Substitutions in a minibinder against a BMC domain protein

The target was a BMC domain-containing protein from a Tectomicrobia bacterium, and the sequence used may represent one domain of it. BMC domains are best known as building blocks of bacterial microcompartment shells.

Target sequence: MPQISLGLVEVRSYVALIEAIDAMLKAANVKIIQYEKVGGGLVSVCISGDIGAVRVAIEAGQAVASRISEAKSALIANPNQELFPLLNANPSVSTL

Starting binder, 64 residues: SDEEEIEKLIRELAEYLSQLRGEEFLPKLRIFVYIMLNNGESEEEIIEDLREIIEEIKERLESQ

Structure prediction before any mutation:
């Protein structure tokens, strides 16, 4: 069974988030699994993939986003399986 | 229709972003809207988000 890691990128600008998403998708084989508006201009995106792909992706995303707005990232290398709702072969993106 | 409104907003946002950043943004914006749809947002929620992004870009352009 492949291990699924999670990555998070959090910024204070929609422009920074869009640039980060583009950079992450181009940098590695990852999927966007959630986007969240936290409030006060703070927005975040959660990605999934193998640990190497997620690490490369969030590093690229944070680097691009930091030119535009304060950017934070986090890696969850081996998340608790209870964090993942059922994943299946449907083309829809999994929820957390 | 909401689909037509979303397409109009995406194109408007792409024009504003080109003015701000000097590069094409339309493909990136289509990816972002796709993410919103897969996140389960209604078309109405996507329209609201796109309008908020347009306002952010306008503010950045006016402050230059």
């Amino acid at each position: 069974m492949p291990q699924i890691s999670l990555g998070l990128v959090e910024v204070r600008s929609y422009v920074a988030l869009i640039e980060a998403i583009d950079a992450m998708l181009k940098a590695a084989n990852v999927k966007i699994i959630q986007y969240e508006k936290v409030g006060g201009g703070l927005v975040s995106v959660c990605i999934s993939g193998d640990i190497g792909a997620v690490r490369v992706a969030i590093e690229a995303g944070q680097a691009v986003a930091s030119r535009i707005s304060e950017a934070k990232s986090a890696l969850i290398a081996n998340p608790n399986q209870e964090l993942f709702p059922l994943l299946n072969a449907n083309p829809s993106v999994s929820t957390l | 229709s909401d689909e037509e409104e979303i397409e109009k907003l995406i194109r408007e946002l792409a024009e504003y972003l080109s003015q701000l950043r000097g590069e094409e943004f339309l493909p990136k914006l289509r990816i972002f809207v796709y993410i919103m749809l897969n996140n389960g947002e209604s078309e109405e929620e996507i329209i609201e988000d796109l309008r908020e992004i347009i306002e952010e870009i306008k503010e950045r352009l006016e402050s230059q």

The site spanned a target helix and a neighboring strand. Target residues Y14, V15, L17, I18 and I21 on the helix formed a largely nonpolar surface with I32 and Y35 on the strand. Around it lay the target's acidic E19 and D22, basic K37 and loop residue S13.

The three-helix starting binder covered this surface with side chains including F32, I35 and I53, and met the surrounding polar groups with charged residues. All structures and outcomes here were computed predictions, not laboratory measurements. Each trial was built on and compared with the reference, meaning the best design up to that point.

1. I53Y, in binder helix 3, was inferior to the starting design by the score. The isoleucine had rested against target Y14 and I18, whereas the tyrosine variant could not be placed reliably on the target. A larger ring with a polar tip may have been hard to fit between those side chains, though no new contacts were available to confirm this. The starting design remained the reference.

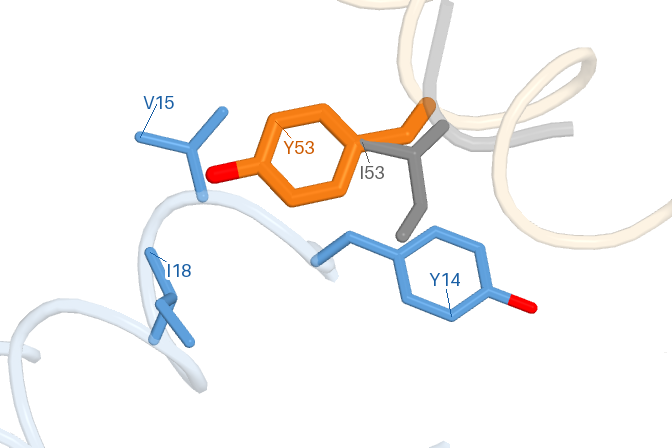
Binder I53Y beside target Y14, V15 and I18, with the old side chain in gray, the new one in orange and target residues in blue. The close-ups each come from a single predicted structure, whose polar contacts are dashed; the discussion ignores those that don't recur across predictions.

2. K28N and E56M together were inferior by the score and were dropped. Binder K28, in helix 2, had formed salt bridges with target E19 and D22, while binder E56, in helix 3, had hydrogen-bonded to target S13 and the backbone of Y14. The variant's binding geometry was uncertain. Asparagine lacks lysine's charge and methionine is a poor hydrogen-bond partner, so either substitution could have been responsible.

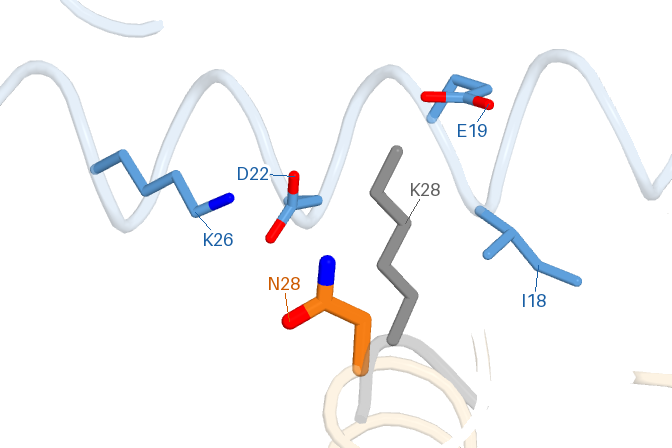
Binder K28N near target I18, E19, D22 and K26, with the variant overlaid on the earlier design's pose.

3. Pairing F32E with E56F gave a design inferior by the score. Binder F32, in helix 2, had sat among target Y14, L17, I18, I21 and Y35, and no dependable arrangement emerged for the variant. The pair put a charge where the target was nonpolar and a nonpolar ring where it offered hydrogen bonds. Both mismatches were plausible causes, and neither substitution was kept.

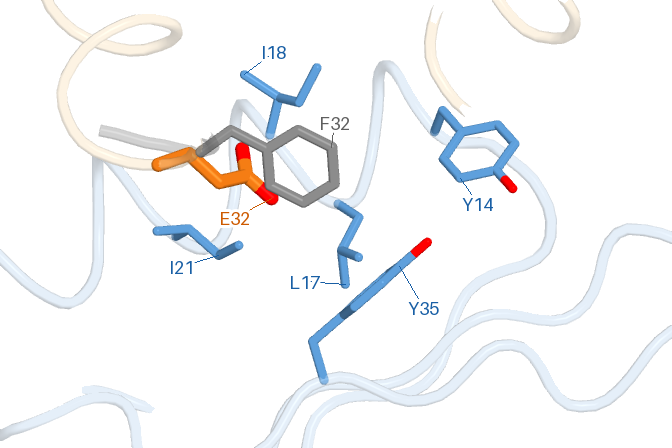
Binder F32E among target Y14, L17, I18, I21 and Y35, with the variant overlaid on the earlier design's pose.

4. N38Q, in binder helix 2, was about level with the reference by the score. The asparagine had no consistent target partner, and the longer glutamine only grazed target P91. Exchanging one amide for another at the edge of the interface apparently mattered little, and the reference stood.

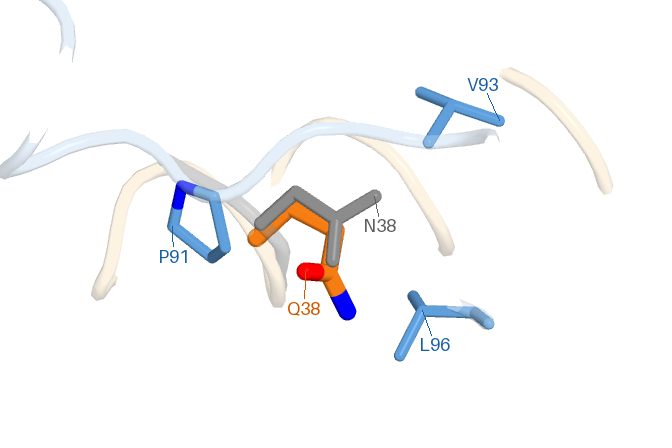
Binder N38Q with target P91, V93 and L96.

5. By the score, R21L in binder helix 1 was comparable to the reference, and it was not adopted. The arginine's salt bridge to target E19 gave way to faint leucine contacts with target V15 and E19. Binder F32 also lost contact with target L17, as did binder I53 with target I18. The result suggested that this salt bridge was dispensable.

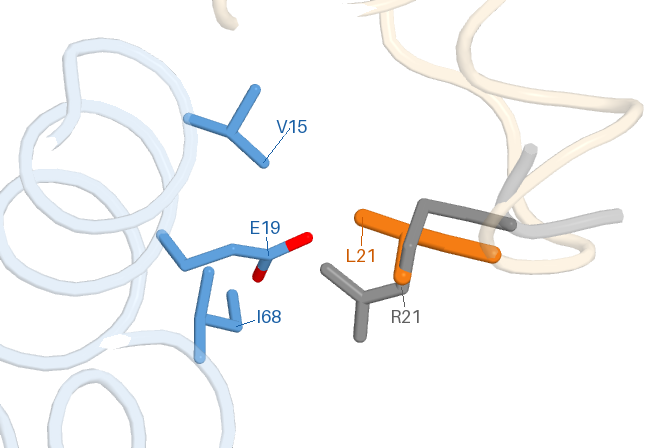
Binder R21L with target V15, E19 and I68.

6. I57A, in binder helix 3, was superior by the score and became the reference. The isoleucine had leaned on target V15, while alanine made no lasting target contact. Elsewhere, binder L29 came against target I18, and target Y14 lost both its contact with binder F32 and its hydrogen bond with binder E52. A smaller side chain may have let the helices settle differently, but the contacts alone did not explain the gain.

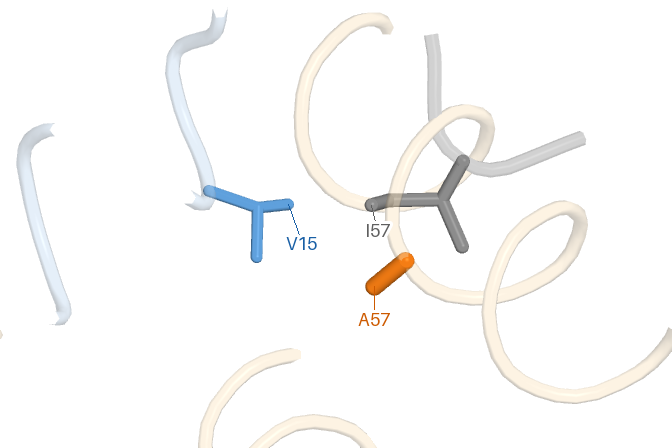
Binder I57A beside target V15.

7. F32M proved inferior to the new reference by the score and was discarded. The phenylalanine had contacted target I18, I21 and Y35, and methionine kept I18 and Y35 but missed I21. Binder L29 also left target I18, while binder D49 gained contact with target K37. A broad, rigid ring probably filled this nonpolar patch better than a slender, flexible chain.

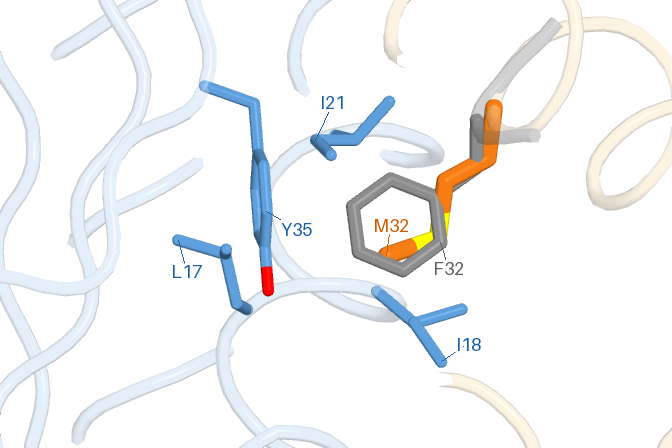
Binder F32M among target L17, I18, I21 and Y35.

8. With M36F in helix 2, the binder was inferior by the score, so methionine stayed. It had only brushed target Y35, whereas phenylalanine lay against target I21, I32, Y35 and V45. However, target Y35 lost its contact with binder F32 and its backbone hydrogen bond with binder N39. Binder L29 also parted from target I18, and binder R21 approached the similarly charged target K26. The ring seemed to gain its contacts at the expense of the surrounding interface.

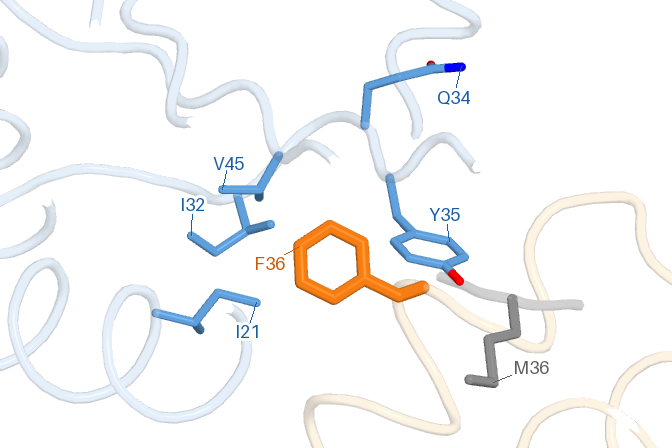
Binder M36F with target I21, I32, Q34, Y35 and V45.

9. E56K alone was inferior by the score and was rejected. The glutamate had hydrogen-bonded to target S13 and the Y14 backbone while lying against V15, and the lysine variant had no trustworthy placement. A carboxylate can accept hydrogen bonds from the exposed backbone NH groups at the start of a helix, which lysine cannot do. Losing that fit to the target helix was a likely explanation, consistent with trials 2 and 3.

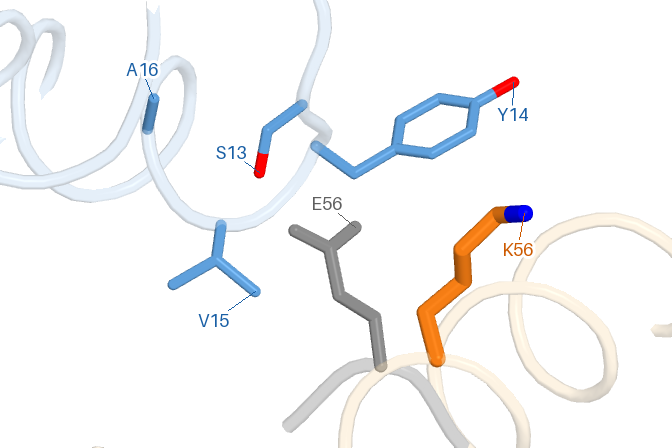
Binder E56K with target S13, Y14, V15 and A16.

10. The combination of E23Q, K28Y and E56N was far inferior by the score, leaving the reference unchanged. Binder loop residue E23 had no regular target partner, but K28 had paired with target D22, and E56 had bonded to target S13 and the Y14 backbone. How the variant would sit was unresolved. Removing the charges from both polar attachments probably hurt, although the substitutions could not be judged separately.

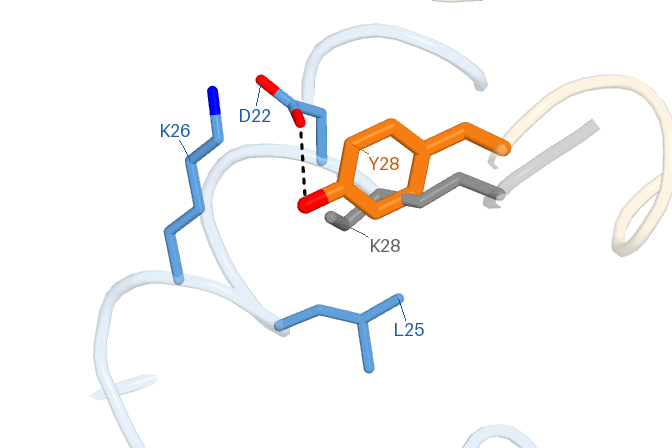
Binder K28Y near target D22, L25 and K26.

11. R21L with L29V was superior by the score, and both were carried forward. At binder position 21, leucine lay against target E19 in place of the salt bridge. In helix 2, the shorter V29 gave up contact with target I18, while binder F32 regained target Y14. R21L alone had been neutral in trial 5, but that was before I57A. The gain could therefore have come from L29V, the pairing or the changed background.

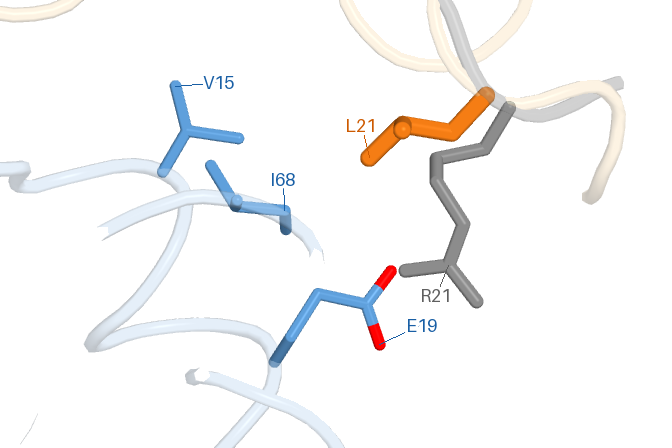
Binder R21L near target V15, E19 and I68, with the old binder overlaid on the new pose.

12. L37I, N39Q and E41Q produced a design far superior by the score, which became the reference. In binder helix 2, N39 had contacted target Y35 and V93 and hydrogen-bonded through its own backbone to target N90. Glutamine instead lay along target Q34 and Y35, preserving a hydrogen bond to the Y35 backbone. Binder position 37 lost a faint contact with target S92, and loop position 41 still only skimmed target Y35. Elsewhere, binder I31 reached target L25, binder I35 reached target Q34, and binder E52 again hydrogen-bonded to target Y14. Binder F32 lost target Y14, and binder R60 lost its bond to the target I68 backbone. Better seating of helix 2 was a reasonable inference, but no single substitution could be credited.

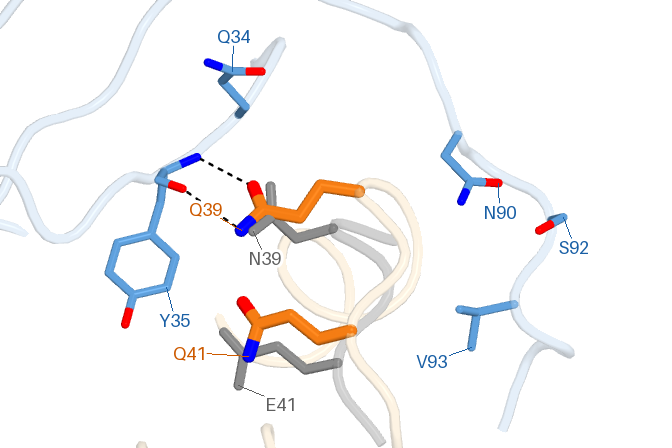
Binder N39Q and E41Q with target Q34, Y35, N90, S92 and V93.

13. I35V plus E56D was far inferior by the score and was set aside. Binder I35, in helix 2, had touched target I21, I32 and Q34, of which valine retained only I32. Binder E56 had hydrogen-bonded to target S13 and the backbone of Y14 and V15, whereas aspartate held no stable contact. Each side chain was a carbon shorter with similar chemistry, which pointed to a loss of reach at one or both positions.

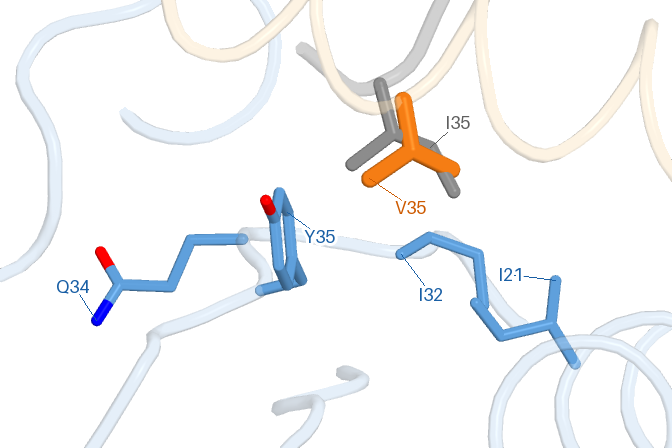
Binder I35V with target I21, I32, Q34 and Y35.

14. Together, E23P, I35V and Q39S were inferior by the score, and none was retained. Proline removed a binder negative charge that had sat close to target E19. Serine kept the contact and backbone hydrogen bond with target Y35 but lost Q34, and valine again reached only target I32. Binder Q41 settled against target Y35, while binder I31 left target L25. Thinner packing along helix 2 may have outweighed any relief of charge repulsion.

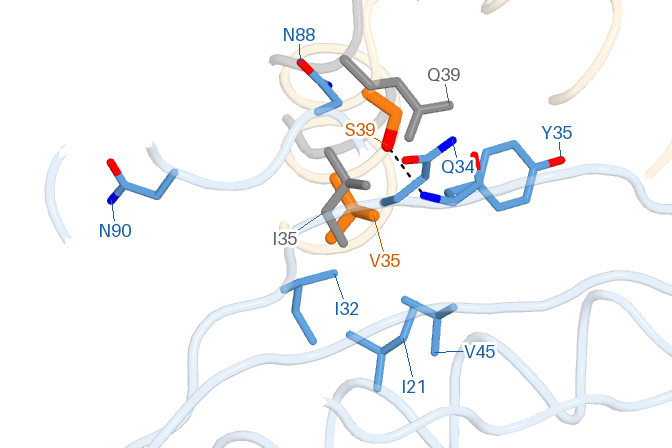
Binder Q39S and I35V with target residues including I21, I32, Q34 and Y35.

15. The variant carrying L20M, I35L and Q39I was far inferior by the score, so the reference held. In binder helix 1, methionine made fuller contact with target V15 than leucine had. Binder L35, however, kept only target I32, and binder I39 touched target Y35 without the backbone hydrogen bond or the Q34 contact. Binder I31 also lost target L25, and binder F32 lost target L17. Isoleucine's side chain cannot hydrogen-bond, which may have contributed alongside the altered branching at position 35.

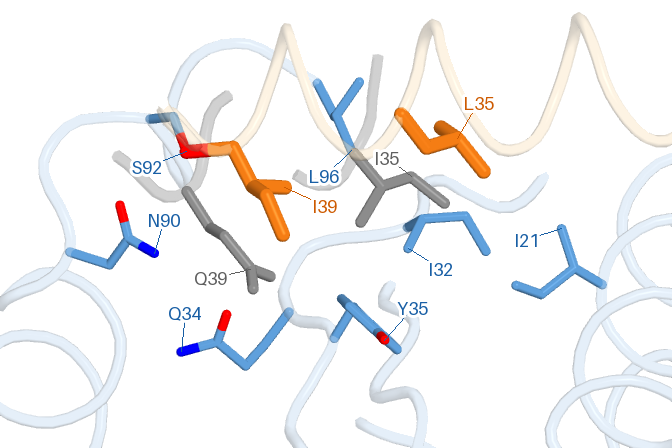
Binder Q39I and I35L with target residues including I21, I32, Q34 and Y35.

16. I35V with I53V came out roughly equal to the reference by the score and was not adopted. This time binder V35 kept target Q34 as well as I32, losing only I21, and V53 preserved the isoleucine's contact with target Y14. Binder F32 lost target L17 and I21 without evident cost. Valine was thus tolerable at position 35 in this pairing, suggesting that its companion substitutions accounted for much of the decline in trials 13 and 14.

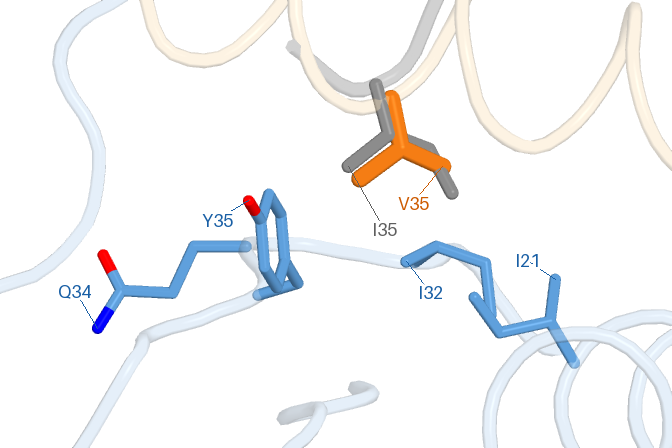
Binder I35V beside target I21, I32, Q34 and Y35.

The best design overall was the one from trial 12, which carried R21L, L29V, L37I, N39Q, E41Q and I57A. It was far superior to the starting design by the score, and its interface was predicted with confidence.

Final binder: SDEEEIEKLIRELAEYLSQLLGEEFLPKVRIFVYIMINQGQSEEEIIEDLREIIEEAKERLESQ

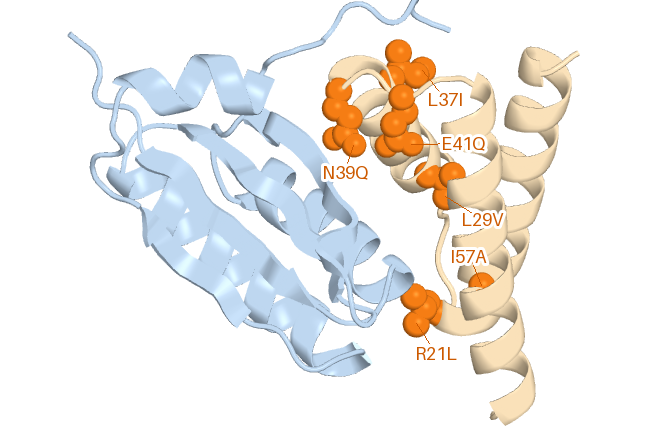
The whole final complex, with the target in pale blue, the binder in pale orange and side chains that differ from the start as orange spheres.

For this target, the predictions favored a nonpolar center on binder helix 2. Phenylalanine at position 32 covered target L17, I18, I21 and Y35, supported by binder I31 against target L25 and binder M36 against target Y35. Position 35 suited a beta-branched side chain, with isoleucine spanning target I21, I32 and Q34. At position 39, the best design used a glutamine that lay along the target strand and hydrogen-bonded to its backbone.

Around that center, the predictions favored glutamate at binder position 56, long enough to reach target S13 and the backbone of Y14 and V15. Every variant that replaced it was inferior, although only E56K tested it alone. The best design also kept binder K28 opposite target E19 and D22, and binder D49 and E52 opposite target K37, pairings that were never tested in isolation. Alanine was preferred to isoleucine at binder position 57, and a modest aliphatic side chain suited position 53.

The predictions disfavored adding aromatic bulk at binder positions 36 and 53, removing the ring at 32, and shortening, neutralizing or reversing the charge of the glutamate at 56. Extra contact at one position was no guarantee of improvement, particularly when neighboring packing and backbone hydrogen bonds were lost with it.